# Mutations in a minibinder against an actinomycete transcriptional repressor

The target was a transcriptional repressor from Actinomycetes.

Target sequence: MTGRRDDVRRALSTTDGFRSAQDIYADLRAAGSRIGLTTVYRALQVLSDSGEVDVLRTDEGEAVYRACRTDEHHHHLVCRVCGRTVEIEGPAVEKWAEAIGAEHGFRDVTHTVEVFGTCSNH

Starting binder sequence: GPRKLFKNVIKEIEKLSDPEANENLLVLARLMKENGGDIIDPELERLFDDRLDKINDDEDLFDRIMDHPKYRKHYVIIKDQYFWAKLQRR

Predicted starting complex, target first:
């Protein structure tokens, strides 16, 4: 798994944007890897659990993945037509989530925020 | 719910005319239906994974599935629900 996980991590790091597990698998196979599809999925699950990968679910229900670039929390603006993605920073959302958690006696609060729209190409 | 979704997927696949594609996709769909769309038993996960990898390693079979709109639709529904359920358990 570790060598396969490194291969998946490397494939994610060389690409800008969200990709399906099927696309990642196809790229690795085209580059000569003998990795199986389910191994790609399980590597992505481990990388997501460790915070190394961002995961989004498209309007059609497919999970798409991208390497996290920093320890900083960030959000995404995603075109619902073509999938174009812009990283956005929202420290106000982080402060709001932390304040709500503290108000109700929670600590170690996390949140997810994604913004969907239609880009100017449509 | 998930049980009804996969019951309908099974019925739609059974109407299609490629026996090899039917056999392979029905194995996956029945596992999903019987487990309510979330397979937790490690033995059943292995069976699902082995069959999914078999489909993807068989280029002719995979191409026939992906080139047929209805086979492709059901393949995607089955595969994506399986892995999405695992992401939700974190």

All structures and outcomes below were predicted computationally, and none was measured.

## 1. Y75F

Tyr75, in binder helix 5, hydrogen-bonded to target Gln22. For variant Y75F, predicted affinity was far lower than for the baseline, the best design so far (here the starting binder). No reliable complex was obtained. Phenylalanine lacks only the hydroxyl, suggesting that this polar group mattered.

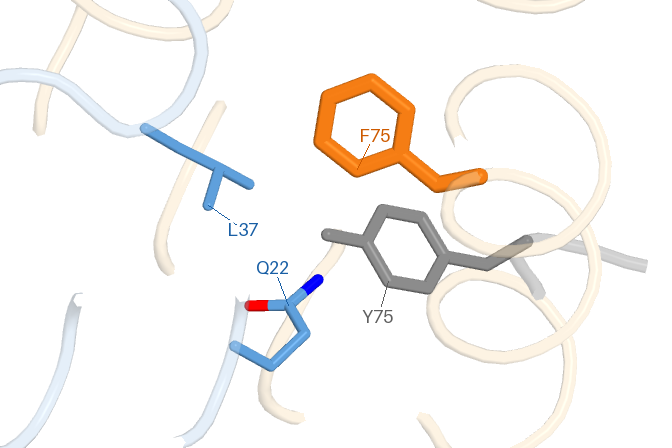
Y75F near target Gln22 and Leu37, with the old side chain gray, the new one orange and target residues blue. Here and below, any dashes link polar atoms that lie close in one sampled model; only those that persist from model to model count as bonds in the text.

## 2. N56L

Asn56, in binder helix 3, hydrogen-bonded to target Gln22, reached Tyr25 through a backbone hydrogen bond, and lay against Tyr25 and Leu37. Carrying N56L, the binder was predicted to bind far worse than the baseline. Its placement was uncertain. Leucine is similar in size but has no polar tip, which this position may require.

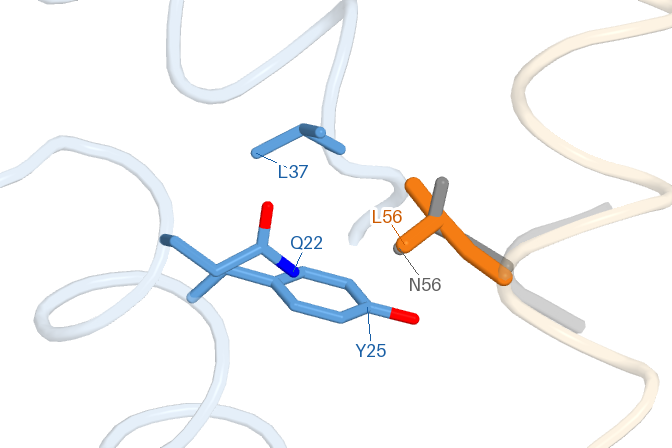
N56L with target Gln22, Tyr25 and Leu37.

## 3. N56E

N56E replaced the same asparagine, which contacted target Gln22, Tyr25 and Leu37. This variant was a stronger predicted binder and became the baseline.

The binder shifted, and Glu56 lay against target Leu37 and Thr38, hydrogen-bonding to their backbone and to the Thr38 side chain. These residues begin a helix, where exposed backbone NH groups suit a carboxylate, so glutamate probably acted as a cap. Binder Asp53 gave up its bond to the Leu37 backbone and formed a salt bridge with target Arg42. Binder Phe62 met Tyr25 and Leu37, while binder Asp49 and Leu52 lost contact with Thr38 and Leu37, respectively.

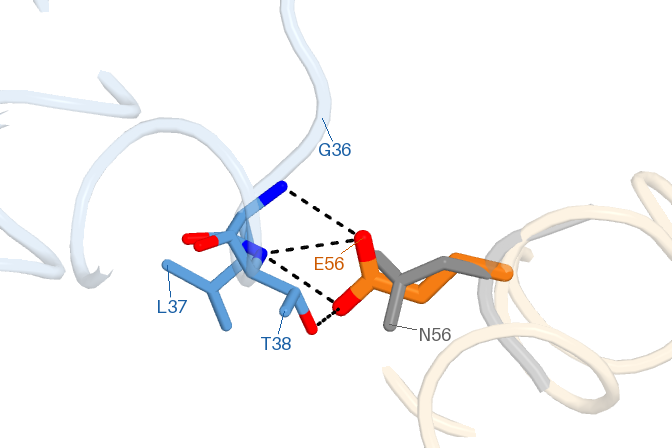
N56E with target Gly36, Leu37 and Thr38, the old binder superposed on the new pose.

## 4. L87I

Leu87, in binder helix 5, rested against target Gln45 and Val55. Under L87I, predicted affinity went up, and the mutation joined N56E in the baseline. Ile87 kept these neighbors and also touched target Ser48. Its different branching may have fitted this surface more closely while preserving hydrophobic contact.

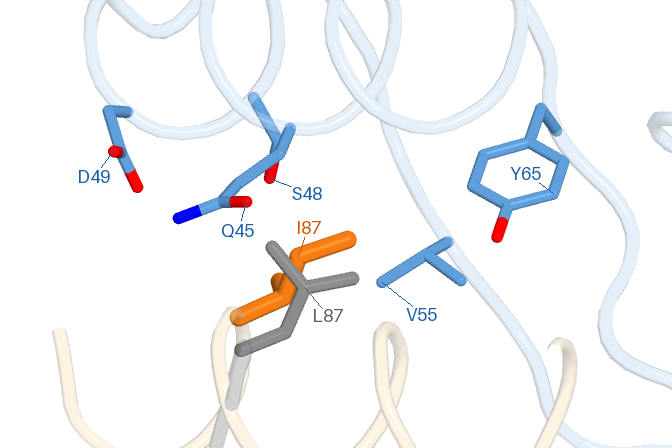
L87I with target Gln45, Ser48, Asp49, Val55 and Tyr65.

## 5. E56N

E56N restored asparagine in place of binder Glu56, which hydrogen-bonded to target Leu37 and Thr38. With this mutation, the binder was expected to bind less strongly than the baseline.

The pose shifted, and Asn56 returned to target Gln22, Tyr25 and Leu37. The salt bridge from binder Asp53 to Arg42 disappeared, and binder Phe62 and Met66 left Leu37. The reversal supported a preference for glutamate and its associated pose, with Ile87 present as well.

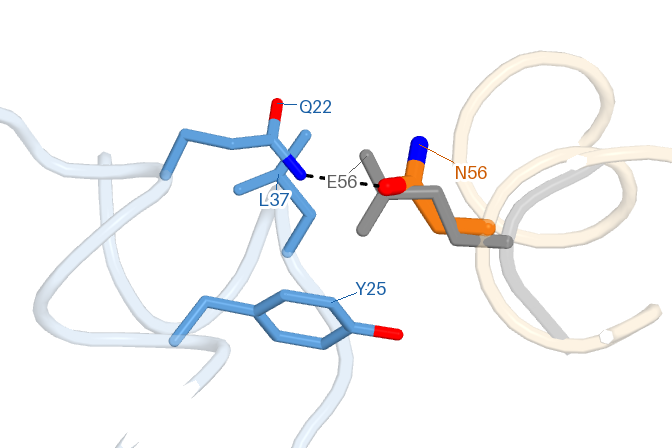
E56N with target Gln22, Tyr25 and Leu37, the old binder superposed on the new pose.

## 6. D80L

Asp80, in binder helix 5, hydrogen-bonded to target Tyr41 and touched Ala63. Variant D80L had far lower predicted affinity than the baseline. The complex could not be modelled with confidence. Leucine cannot accept a hydrogen bond from the tyrosine hydroxyl, a plausible cause of the loss.

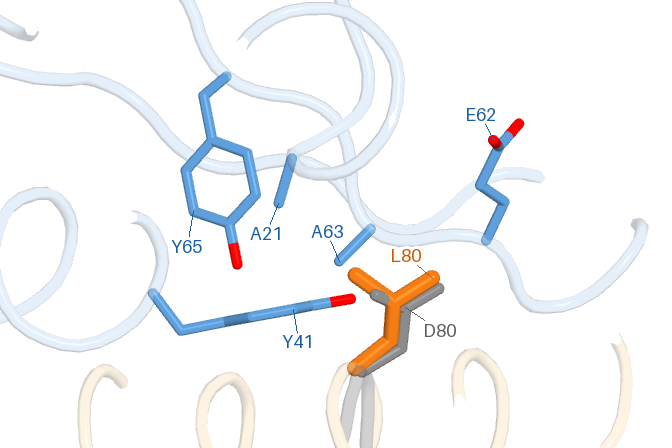
D80L superposed on the baseline pose, with target Ala21, Tyr41, Glu62, Ala63 and Tyr65.

## 7. W84D

Trp84, in binder helix 5, lay against Arg57 on a target strand. Carrying W84D, the binder was predicted to bind far worse than the baseline.

Asp84 formed a salt bridge with Arg57 and touched target Ala63, but binder Phe62, Arg72 and Asp80 lost their packing with Leu37, Gln22 and Ala63, respectively. The charge pair apparently could not replace the broad indole ring, a surface well suited to lying along arginine.

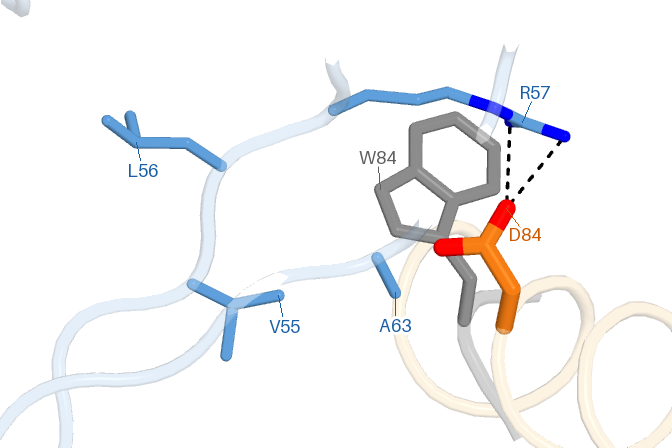
W84D with target Val55, Leu56, Arg57 and Ala63.

## 8. E56G

E56G removed the side chain of binder Glu56, which bonded to target Leu37 and Thr38. The variant was a much weaker predicted binder than the baseline, and it had no dependable docked position. Glycine offers nothing to cap the target helix and may also have loosened the binder's own helix.

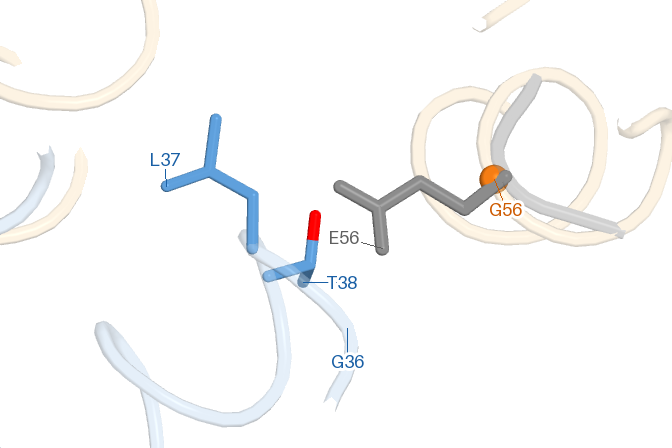
E56G superposed on the baseline pose, with target Gly36, Leu37 and Thr38.

## 9. K86H

Lys86, in binder helix 5, touched target Gln45. Under K86H, predicted affinity went down relative to the baseline. His86 still touched Gln45, so the contacts did not explain the decline. Lysine's positive charge or greater helix propensity may have contributed.

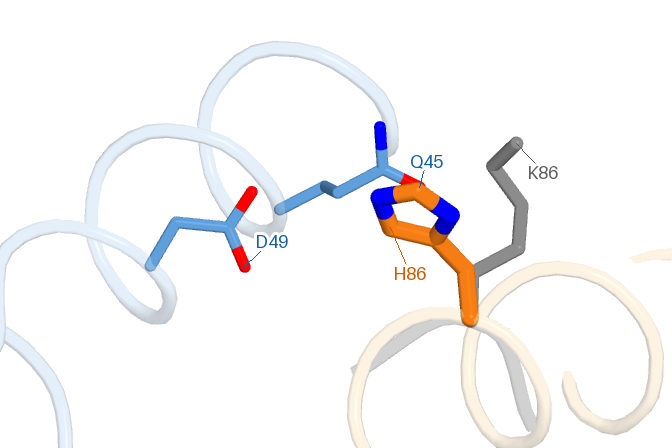
K86H with target Gln45 and Asp49.

## 10. E56K

E56K reversed the charge of binder Glu56, the hydrogen-bond partner of target Leu37 and Thr38. With this mutation, the binder was expected to bind far less strongly than the baseline. No trustworthy pose emerged. Lysine cannot accept bonds from backbone NH groups, and its charge probably suited neither the positive end of the helix dipole nor nearby target Arg42.

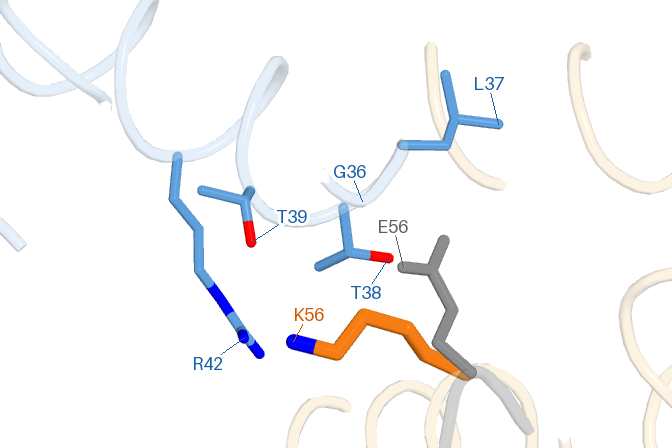
E56K superposed on the baseline pose, with target Gly36, Leu37, Thr38, Thr39 and Arg42.

## 11. L52F

Leu52, in binder helix 3, sat against target Thr38. For variant L52F, predicted affinity was far lower than for the baseline.

Phe52 only grazed Thr38. Binder Phe83 gained contact with target Gln45, while binder Asp80 and Ile87 parted from Ala63 and Ser48, respectively. The larger, rigid ring may have fitted poorly and disturbed the seating of helix 5.

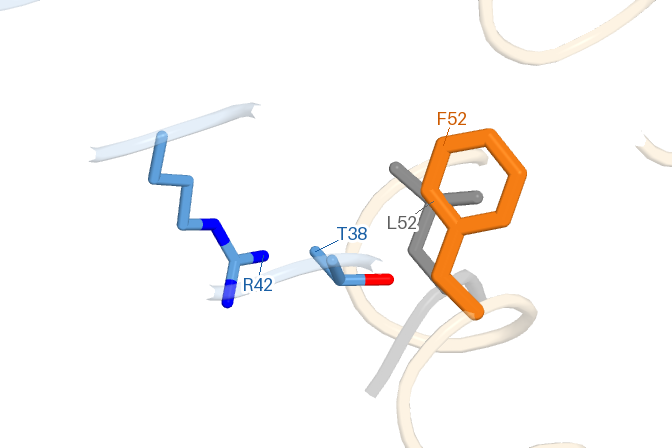
L52F with target Thr38 and Arg42.

## 12. E56Y

E56Y placed an aromatic ring at binder position 56, where glutamate bonded to target Leu37 and Thr38. Carrying it, the binder was predicted to bind far worse than the baseline. The binding arrangement remained unresolved. Tyrosine can form hydrogen bonds, but its bulky, neutral side chain was probably a poor substitute for a carboxylate at the helix end.

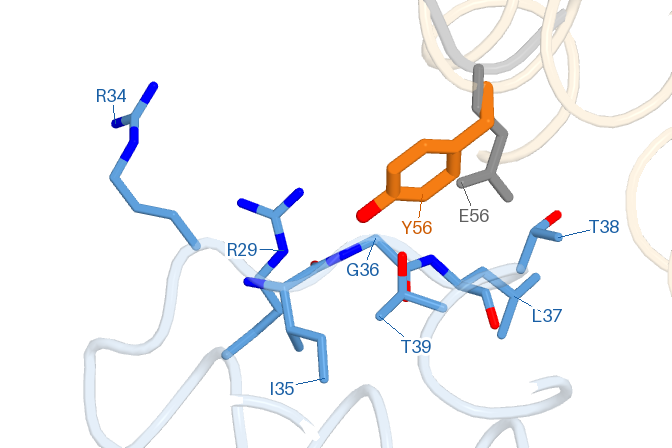
E56Y superposed on the baseline pose, with target Arg29, Arg34 and Ile35 through Thr39.

## 13. W84I

W84I replaced binder Trp84, which rested along target Arg57. This variant was a much weaker predicted binder than the baseline.

Ile84 touched target Val55, Arg57 and Ala63, while binder Arg72 lost its packing with Gln22. Reaching additional neighbors therefore did not compensate. Together with W84D, this suggested a need for tryptophan's size or flat aromatic face, beyond hydrophobicity alone.

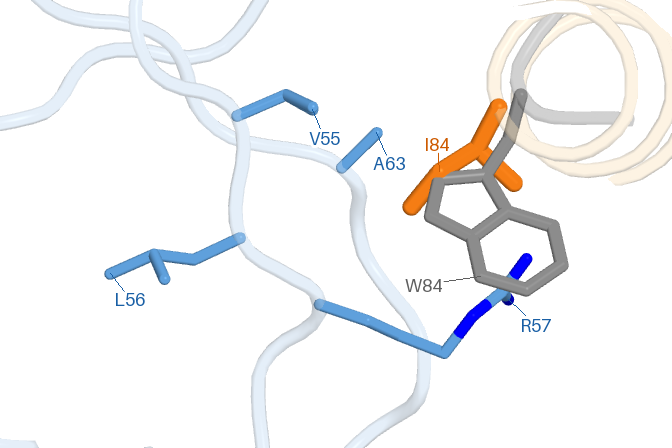
W84I with target Val55, Leu56, Arg57 and Ala63.

## 14. D80S

Binder Asp80 hydrogen-bonded to target Tyr41 and lay beside Ala63. Under D80S, predicted affinity fell far below that of the baseline.

Ser80 bonded to the Ala63 backbone instead of Tyr41, and binder Trp84 gained contact with Ala63. As neither leucine nor serine could stand in, the position seemed to need aspartate's charge or its particular bond to Tyr41.

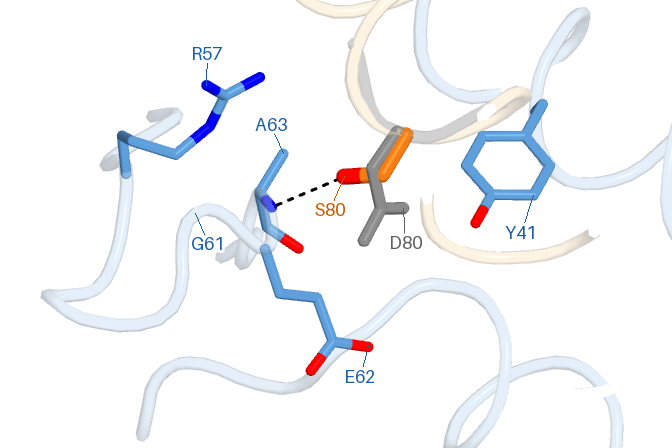
D80S with target Tyr41, Arg57, Gly61, Glu62 and Ala63.

## 15. R90H

Arg90, the binder's C-terminal residue, touched target Asp49 and formed a salt bridge with it. With R90H, the binder was expected to bind about as strongly as the baseline, and the mutation was not retained.

His90 stayed against Asp49 without the salt bridge, and binder Glu56 gained contact with target Gly36. The charge pair probably contributed little, as is common at flexible chain ends.

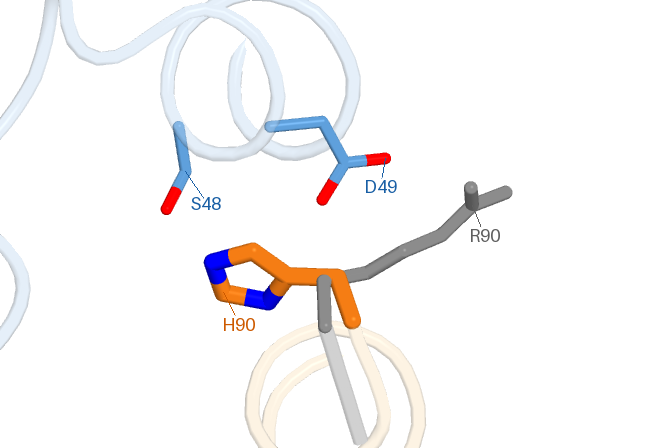
R90H with target Ser48 and Asp49.

## 16. E56V

E56V put a short, branched side chain in place of binder Glu56, which bonded to target Leu37 and Thr38. The variant had far lower predicted affinity than the baseline.

Val56 lay against target Tyr25 and Leu37 without hydrogen bonding. The binder shifted much as with E56N, losing the Asp53 salt bridge to target Arg42 and the Phe62 and Met66 contacts with Leu37. Nonpolar contact apparently could not replace the helix cap.

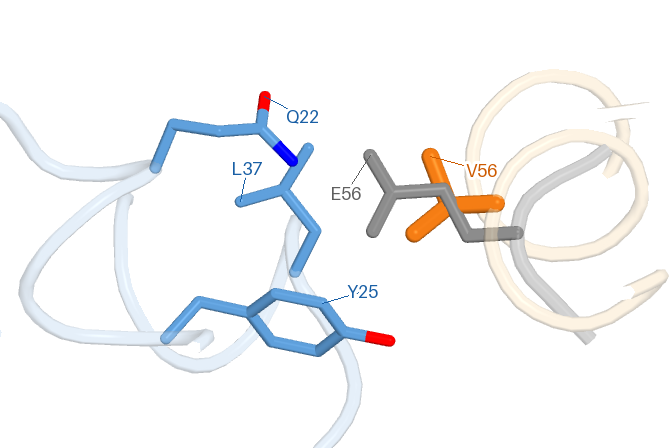
E56V with target Gln22, Tyr25 and Leu37, the old binder superposed on the new pose.

## 17. F62H

Phe62, in binder helix 4, lay against target Tyr25 and Leu37. Carrying F62H, the binder was predicted to bind better, and it became the baseline.

His62 kept the Tyr25 contact, touched target Gly36 and hydrogen-bonded to the Leu37 backbone. Binder Glu56 released that backbone group, met Gly36 and bonded to the backbone and side chain of target Thr39. Histidine probably helped by combining a flat ring with hydrogen bonding, so that the two residues shared the cap.

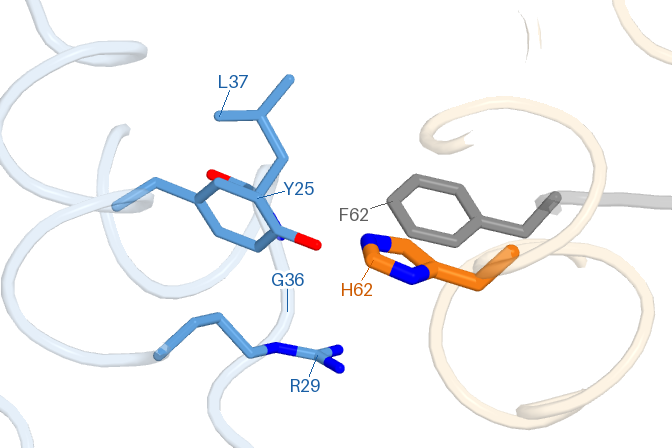
F62H with target Tyr25, Arg29, Gly36 and Leu37.

## The resulting design

The best design carried N56E+F62H+L87I. It was predicted to bind far better than the starting binder, and its interface was modelled with confidence.

Final binder sequence: GPRKLFKNVIKEIEKLSDPEANENLLVLARLMKENGGDIIDPELERLFDDRLDKIEDDEDLHDRIMDHPKYRKHYVIIKDQYFWAKIQRR

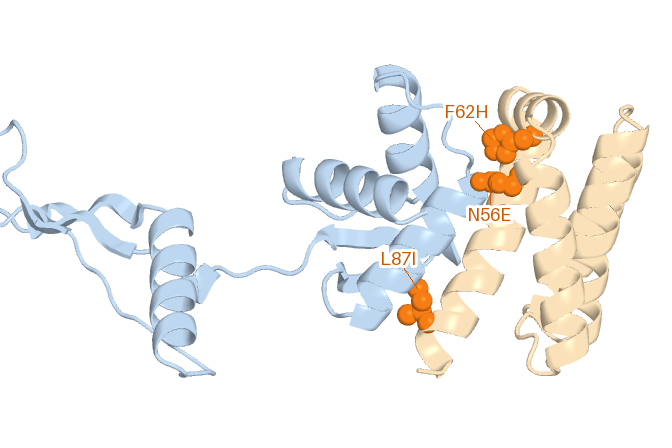
The final complex, with the target pale blue, the binder pale orange and side chains differing from the start as orange spheres.

## What the predictions favored

The predictions favored polar partners for the start of the target helix, Leu37 to Thr39. These were a carboxylate at binder position 56 and a hydrogen-bonding ring at 62, with leucine at 52 against Thr38. At 56, asparagine ranked below glutamate, and nonpolar, aromatic, positive or absent side chains fared poorly. Tyr75, whose hydroxyl mattered in the starting design, finally bonded to Thr38.

Further along binder helix 5, the predictions favored aspartate at 80 for target Tyr41, tryptophan at 84 along Arg57, lysine over histidine at 86, and isoleucine at 87 against Gln45, Ser48 and Val55. Position 90 tolerated histidine. Salt bridges from binder Asp49 and Asp53 to target Arg42, and from binder Asp63 to Arg29 and Arg34, also featured in the final model, but these positions were not varied.

The changes to avoid were removing the polar groups at 56, 75 or 80, shortening Asp80 to serine, enlarging Leu52 to phenylalanine, and exchanging Trp84 for a smaller side chain, even one that offered a salt bridge.